User: The target is a MarR family winged helix-turn-helix transcriptional regulator from Actinomycetes.

Target sequence: MSETTSLRLDDQLCFALYSASATIVRAYRPMLEKIGLTYPQFLVMVVLWEDDDISVGTLAERLDLPANGLAPVLDRLVKAGLVERHRDPSDRRVHRMRLTAAGRDLEFDGSRIAGAVACRTRLSTDAITELRSSIQQLTNAMHDDSPLPGAEPAPLNGTGV

Starting minibinder: MNLTRKEMEWYVVNELDMAVLHGVKPEDYREFFIDFLRKEFSQEDYDKYYDEFMELFDERINQ

Co-folded model of the target and the binder:
Amino acid sequence: MSETTSLRLDDQLCFALYSASATIVRAYRPMLEKIGLTYPQFLVMVVLWEDDDISVGTLAERLDLPANGLAPVLDRLVKAGLVERHRDPSDRRVHRMRLTAAGRDLEFDGSRIAGAVACRTRLSTDAITELRSSIQQLTNAMHDDSPLPGAEPAPLNGTGV
Amino acid sequence: MNLTRKEMEWYVVNELDMAVLHGVKPEDYREFFIDFLRKEFSQEDYDKYYDEFMELFDERINQ
Repeated sequence: MSETTSLRLDDQLCFALYSASATIVRAYRPMLEKIGLTYPQFLVMVVLWEDDDISVGTLAERLDLPANGLAPVLDRLVKAGLVERHRDPSDRRVHRMRLTAAGRDLEFDGSRIAGAVACRTRLSTDAITELRSSIQQLTNAMHDDSPLPGAEPAPLNGTGV
Repeated sequence: MNLTRKEMEWYVVNELDMAVLHGVKPEDYREFFIDFLRKEFSQEDYDKYYDEFMELFDERINQ
């Protein structure tokens, strides 16, 4: 039996994740454009709708970013009048973000948009939850600094990442 | 396809914000955006809109 194995695009996990992400974001575009949000701005708003008036550090952590990585996105949301920045009264070095009335008023539209995109996946709620959980497990596993098993990785055989 | 200037502006801002989410360094934002345009649009639409997209990109990066 021939044991020759080559890398194939259809086996590449990274490409599958990239393609799925691009496809989902493309589905958000027309609806988000109509309410004046970019997709990253929408993610910031989702965090704040869930948990208003939090530090920039907490917000960045929820989005898996360093704290200074969000400044341009937050500045655009402030300029749009949807969020405001203020100093933590107990620690003036800490900046906090909170919704304006206009930002709060978009929550219903945001929920409807998220629901519409979820529907377009043609996946059940359970299937979406399971898929998201598996991807989160991958991310958590790759953040683990523990030594890998074995001395040296073998070449992939038909199943890649 | 027929993009409006407002729609093109949305794409520019959206992709700058996406570059932030992806940890792209500011010196690489232009390349990141051009790569997006090549992947998102047909060659015909890319050729048609490239100059206006880059004008809008340049305006936004300087703000």

Expert: Every structure and binding effect discussed here is computed rather than measured.

User: How does changing the binder's Trp10 to Tyr and Tyr11 to Ile affect binding strength?

Expert: Predicted strength is about the same, so the starting sequence remains the working design. Both positions lie in the binder's first helix. Like Trp, Tyr10 touches the target's Glu33 and Thr38 and hydrogen-bonds to the Leu37 backbone, so either ring seems to suit this spot. Both positions lose contact with the target's Arg29, while the binder's Leu21 picks up the target's Leu43.

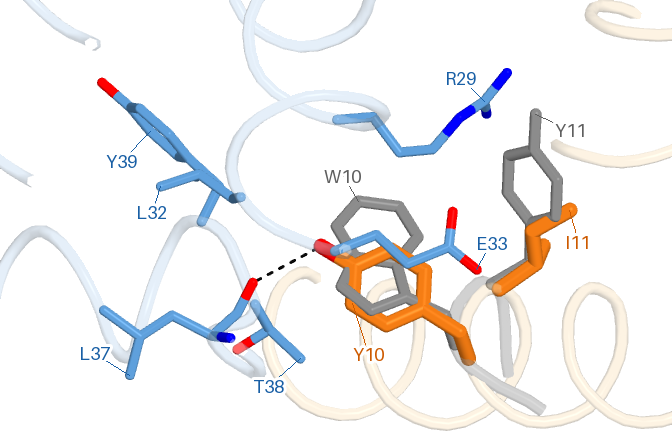
Trp10 to Tyr and Tyr11 to Ile near the target's Arg29, Glu33 and Leu37, with old side chains gray, new ones orange and target residues blue. Only one of the repeated predictions is pictured each time, with dashes for its possible hydrogen bonds; some don't hold up in repeat predictions, and the text doesn't count them.

User: Does binding get better or worse with Leu16 to Asp and Asp17 to Met?

Expert: Far worse, by prediction, with no reliable placement on the target. In the working design, first-helix Asp17 hydrogen-bonds to the target's Thr38 and Gln41 and forms a salt bridge with its Arg76, which Leu16 grazes. Methionine cannot reproduce that polar network, a plausible cause, though Asp16 may contribute too.

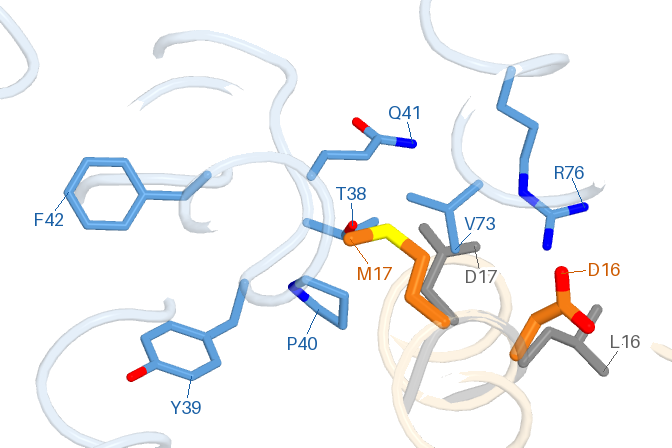
Leu16 to Asp and Asp17 to Met, overlaid on the earlier pose near the target's Thr38, Gln41 and Arg76.

User: Is the Asn14 to Leu candidate a stronger binder than the working design?

Expert: No, it is predicted to be much weaker, and its binding position is uncertain. Asn14, in the first helix, rests against the target's Thr38 and hydrogen-bonds to the Tyr39 backbone. Leucine cannot make that bond and presumably offers too little in exchange.

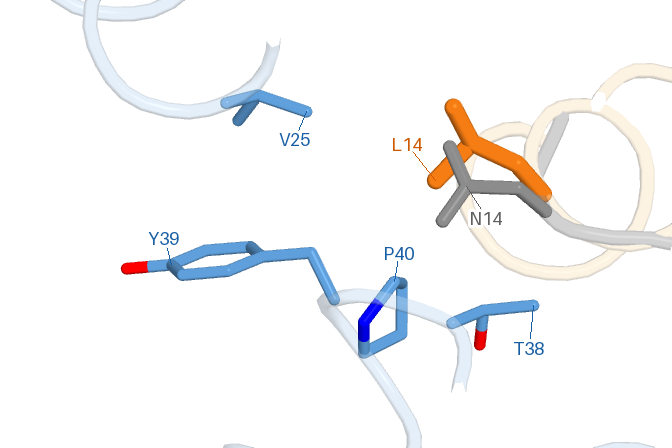
Asn14 to Leu beside the target's Thr38, Tyr39 and Pro40.

User: Would the binder bind better or worse after Asn14 to Pro?

Expert: Much worse, the modelling suggests, again without a trustworthy bound arrangement. Proline also forfeits the bond to the target's Tyr39. Lacking a backbone amide hydrogen, it may additionally distort the helix that carries most of the binder's contacts.

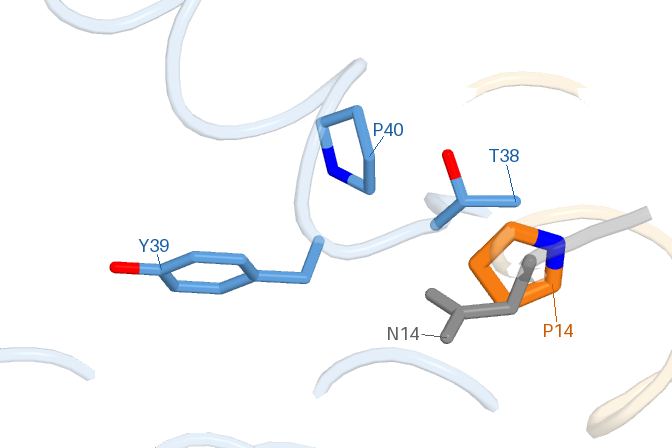
Asn14 to Pro, overlaid on the earlier pose beside the target's Thr38, Tyr39 and Pro40.

User: Were the binder to carry Trp10 to Asn and Glu40 to Arg, how would it fare?

Expert: It is expected to bind far worse, and no dependable complex emerges. Asn10 removes the ring that lay against the target's Arg29, Glu33 and Thr38. In the binder's second helix, Glu40 formed salt bridges with the target's Arg26 and Arg29, which an arginine would tend to repel. Either change could be responsible.

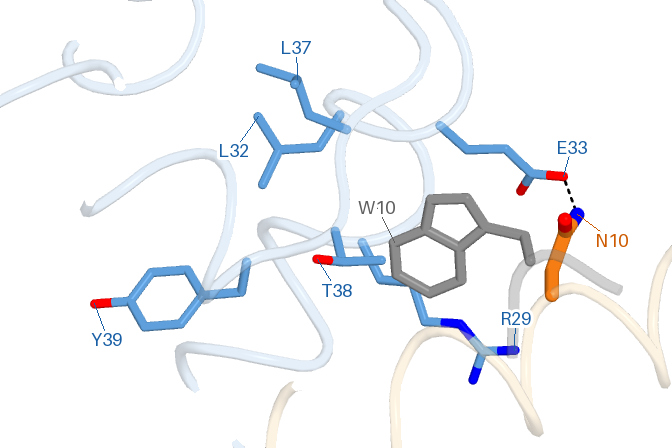
Trp10 to Asn near the target's Arg29, Glu33 and Thr38.

User: Good or bad for binding: Trp10 to Tyr with Arg60 to Glu?

Expert: Good, according to the prediction, and this becomes the working design. Tyr10 keeps the tryptophan's contacts and also lies against the target's Leu37. In the binder's third helix, Arg60 had no lasting contact, whereas Glu60 forms a salt bridge with the target's Arg76. The binder's Met18 also gains the target's Val25, and Leu21 gains Tyr39 and Leu43. Turning a like charge near Arg76 into an opposite one is an appealing explanation, but neither change is tested alone.

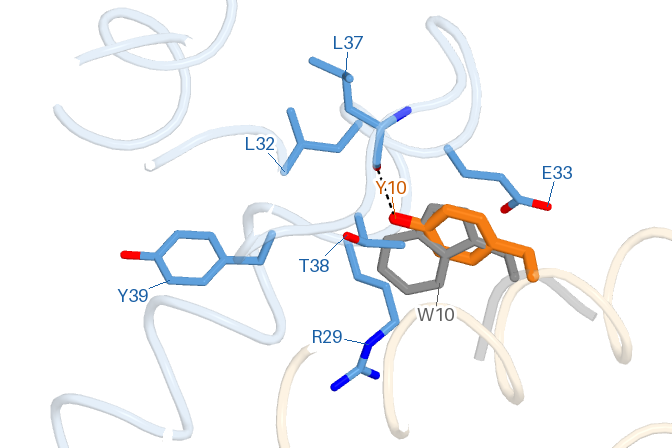
Trp10 to Tyr near the target's Arg29, Glu33, Leu37 and Thr38.

User: What is the impact of Tyr10 to Gly and Leu21 to Glu?

Expert: Predicted binding falls steeply, and the binder cannot be placed with any certainty. Gly10 removes the ring and tends to loosen a helix. Farther along that helix, Leu21 sat against the target's Tyr39, Pro40 and Leu43, a hydrophobic patch that probably suits a charge poorly. The two effects cannot be separated.

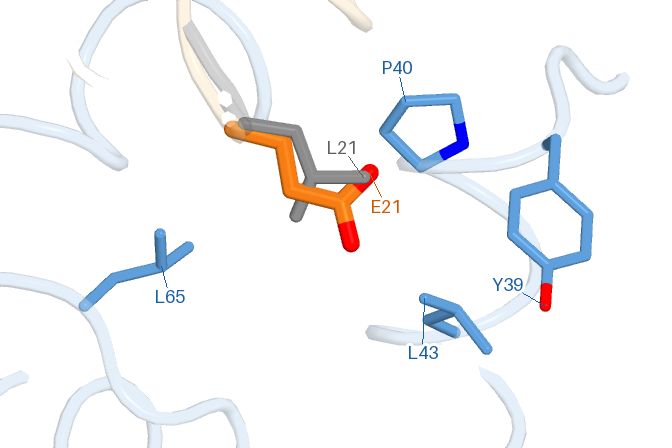
Leu21 to Glu beside the target's Tyr39, Pro40 and Leu43.

User: Does binding improve or worsen with Glu15 to Leu and Glu40 to Arg?

Expert: It most likely worsens a great deal in the model. First-helix Glu15 only brushed the target's Arg29, and Leu15 holds no contact. Arg40 gives up the salt bridges to the target's Arg26 and Arg29. The binder's Leu16 and Glu60 settle against the target's Arg76, but Tyr11 and Val13 lose contacts and Asn14 loses its hydrogen bond. Together the changes strip negative charge from beside two arginines, which may explain the drop.

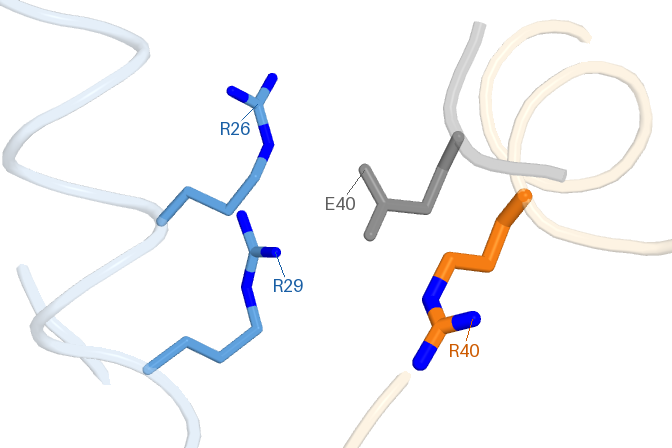
Glu40 to Arg near the target's Arg26 and Arg29.

User: Is Phe36 to Leu stronger than the working design?

Expert: No, its computed binding is weaker. Phe36, in the second helix, lies against the target's Arg29, and Leu36 does not. The binder's Tyr10 and Tyr11 lose that arginine too, although Glu15 gains a salt bridge to it. Aromatic rings pair well with arginine's flat, charged end, so Phe36 may help organize this cluster.

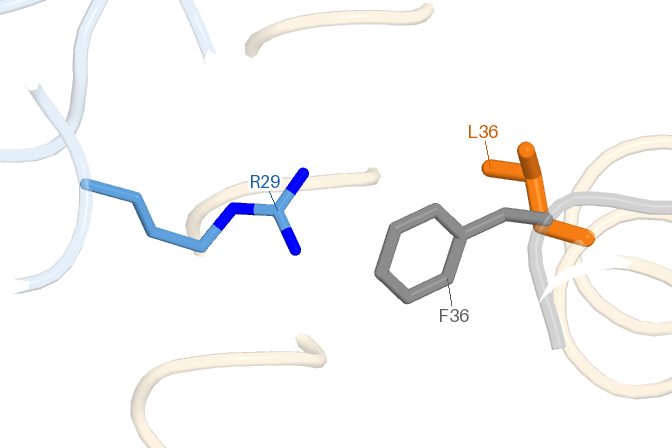
Phe36 to Leu near the target's Arg29.

User: Would binding be better or worse after Glu40 to Leu?

Expert: Worse, going by the prediction. Leu40 only skims the target's Arg29, and the salt bridges to Arg26 and Arg29 disappear, as does the contact between the binder's Phe36 and Arg29. This lone change suggests the acid is useful in this design, consistent with both Arg40 candidates.

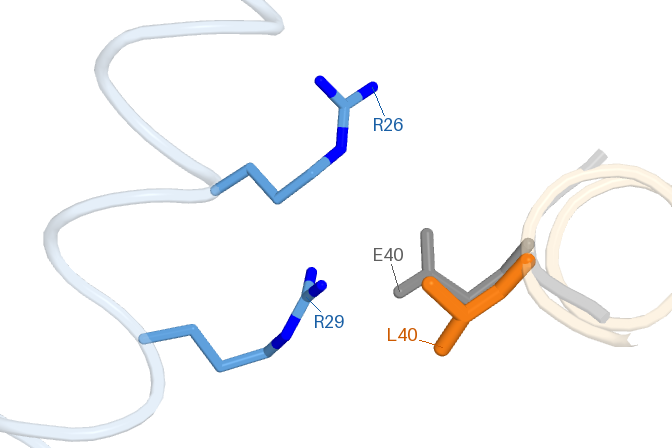
Glu40 to Leu near the target's Arg26 and Arg29.

User: How would a binder carrying Asn14 to Trp fare against the working design?

Expert: It is predicted to bind better and becomes the new working design. Trp14 gives up the hydrogen bond to the target's Tyr39 backbone but spreads across Tyr28, Arg29, Leu32, Thr38 and Tyr39. The binder's Tyr10 leaves the target's Arg29 and Thr38 and gains a hydrogen bond to the Glu33 backbone. The broad indole ring apparently covers enough surface to repay the lost bond, as leucine and proline do not.

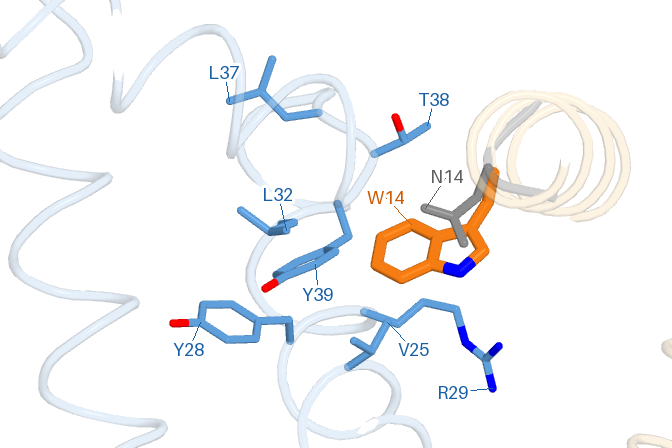
Asn14 to Trp among the target's Tyr28, Arg29, Leu32, Thr38 and Tyr39.

User: Are Tyr10 to His and Trp14 to Gln good or bad for binding?

Expert: Bad, as modelled. His10 touches the target's Glu33 and Thr38 but lacks the tyrosine's hydrogen bonds to the Glu33 and Leu37 backbones. Gln14 restores the bond to the target's Tyr39 backbone, yet no longer reaches Tyr28 or Leu32. Larger rings seem preferable here, though the cost cannot be divided between the changes.

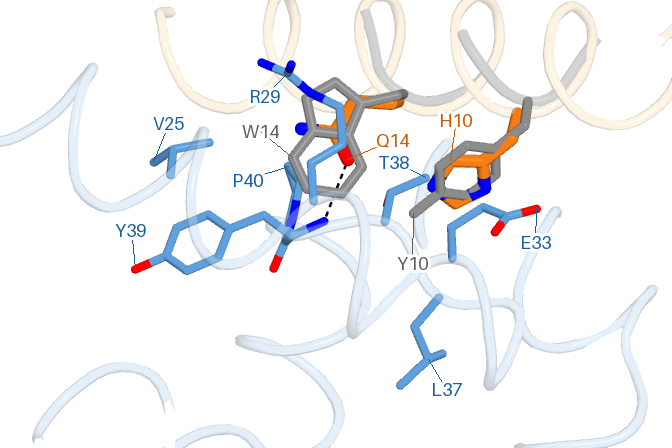
Tyr10 to His and Trp14 to Gln near the target's Arg29, Glu33, Leu37 and Tyr39.

User: What do Tyr11 to Glu and Asp28 to Asn do to binding strength?

Expert: Predicted strength increases, and both changes enter the working design. Tyr11 leaned on the target's Arg29, whereas Glu11 forms a salt bridge with it. The binder's Tyr10 regains Arg29, while Glu40 loses its bridges to Arg26 and Arg29, so Glu11 may be taking over as the charge partner. Binder position 28, in the second helix, has no stable contact before or after, but a contribution from it cannot be excluded.

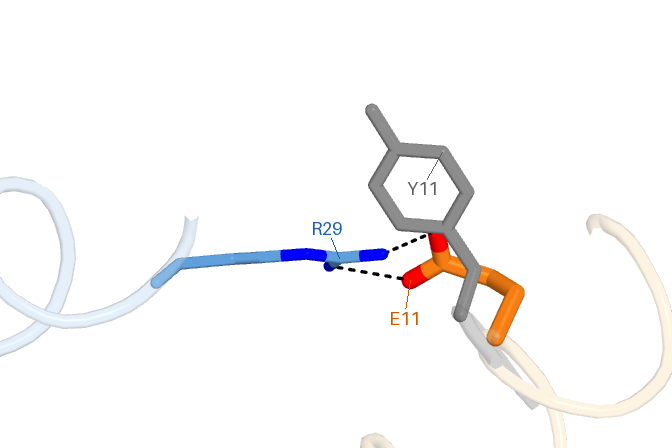
Tyr11 to Glu beside the target's Arg29.

User: Is binding better or worse with Asp35 to Ser and Gln43 to Glu?

Expert: Most likely neither: the prediction is about level, and the working design stays. Binder positions 35 and 43, in the second and third helices, make no sustained contact with the target in either form.

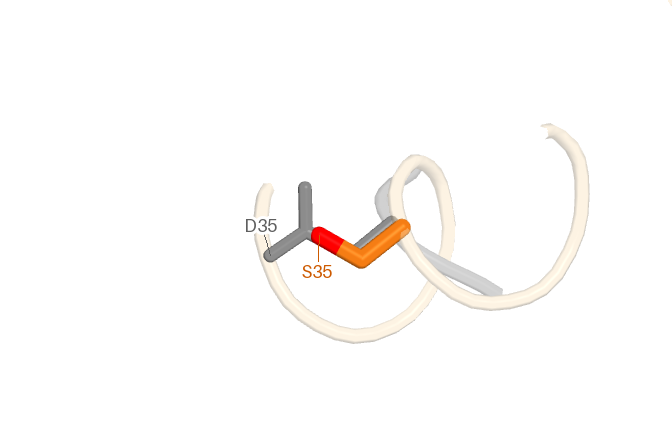
Asp35 to Ser, with no target residue close enough to draw.

User: Is Gln43 to Glu alone a stronger binder?

Expert: No, it is predicted to be roughly equivalent and is not carried forward. Neither side chain engages the target, which suggests that added negative charge does little without a partner nearby. It also implies that Ser35 had little effect.

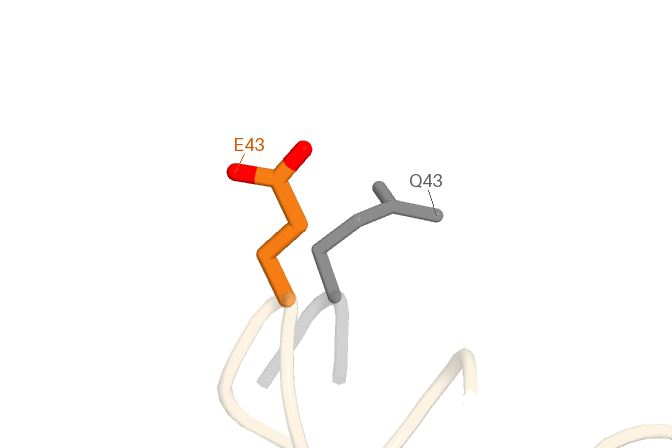
Gln43 to Glu, with no target residue close enough to draw.

User: Would the binder do better or worse after Glu11 to Ile and Leu16 to Val?

Expert: Far worse, in the computed result. Ile11 trades the salt bridge with the target's Arg29 for a glancing touch, and Tyr10 loses that arginine too. Leu16 rested on the target's Arg76, but the shorter Val16 does not, and the binder's Asp17 loses its salt bridge there. The hold on both arginines loosens, so neither change can take the blame alone.

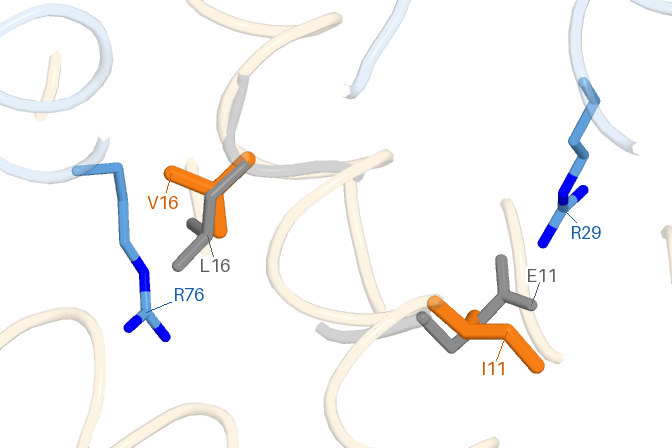
Glu11 to Ile and Leu16 to Val near the target's Arg29 and Arg76.

User: With Met18 to Glu and Glu60 to Asp, how would it fare?

Expert: It is expected to bind far less well. First-helix Met18 lay against the target's Tyr39 and Pro40, while Glu18 only grazes these and Val25, perhaps because the surface is too nonpolar for a charge. The shorter Asp60 keeps the salt bridge to the target's Arg76, but both it and Leu16 lose close packing there. Either change may matter.

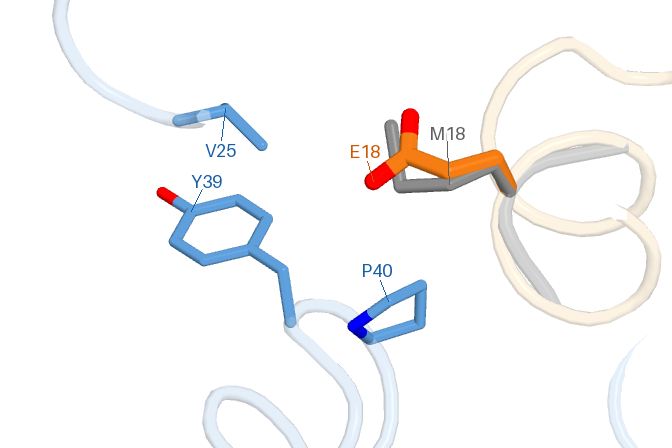
Met18 to Glu beside the target's Val25, Tyr39 and Pro40.

User: Good or bad for binding: Glu11 to Ile with Leu16 to Ile?

Expert: Bad, by a wide predicted margin. Ile11 has no lasting hold on the target's Arg29, and Ile16 scarcely reaches Arg76. The binder's Val20 gains the target's Pro72 and Glu40 regains Arg26, evidently without compensating. Ile11 was tolerated in the first candidate, where it replaced tyrosine, so the cost here may reflect the lost salt bridge, branching close to the backbone at position 16, or both.

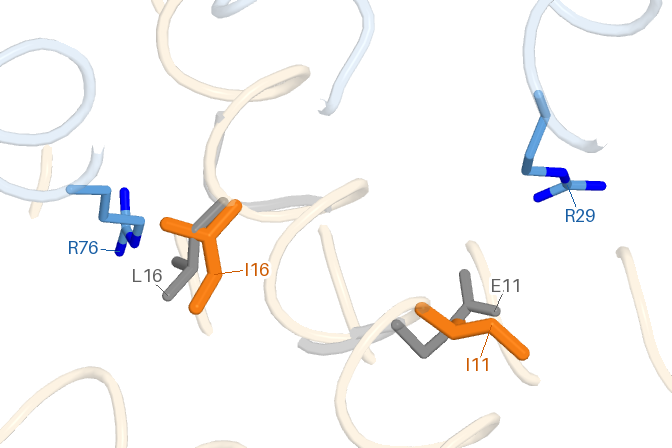
Glu11 to Ile and Leu16 to Ile near the target's Arg29 and Arg76.

User: Which design is best overall?

Expert: The working design, carrying Trp10 to Tyr, Tyr11 to Glu, Asn14 to Trp, Asp28 to Asn and Arg60 to Glu. It is predicted to bind far better than the start, with a confidently modelled interface.

Final sequence: MNLTRKEMEYEVVWELDMAVLHGVKPENYREFFIDFLRKEFSQEDYDKYYDEFMELFDEEINQ

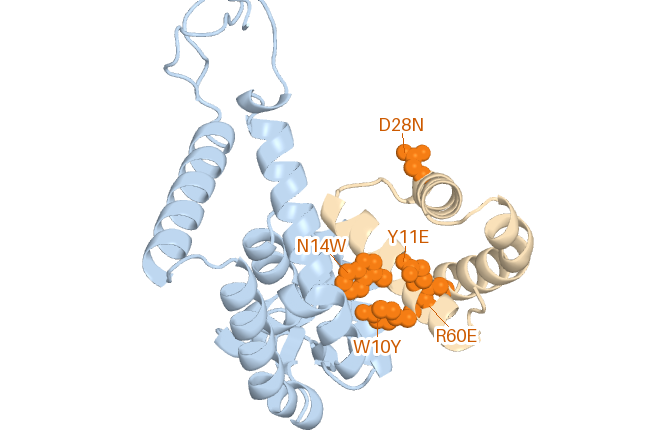
The whole final complex, with the target pale blue, the binder pale orange and side chains that differ from the start as orange spheres.

User: What does this target want from a binder?

Expert: The predictions favor one main helix laid across the target's Leu37–Thr38 loop and neighboring helices. At binder position 10 they favor Tyr or Trp, bonding to the Leu37 backbone. At 14 they favor Trp, which in the final design covers the target's Val25, Arg29, Leu32, Thr38 and Tyr39. Hydrophobic Met18 and Leu21 suit the patch around the target's Tyr39 and Pro40, while Val13 and Val20 add contact with its Thr38 and Val73.

The favored designs also pair acids with the target's arginines: Glu11 with Arg29, and Asp17 and Glu60 with Arg76, where Leu16 also rests. Asp17 further bonds to the target's Thr38 and Gln41. The binder's Phe36 and Glu40 are worth retaining, since replacing either lowered predicted binding earlier, although neither is a steady final contact.

The predictions argue against Leu or Pro at 14. With less certainty, because the changes came in pairs, they also disfavor small residues at 10, Val or Ile at 16, loss of the acids at 11 and 17, a charge at 18 or 21, and Arg at 40.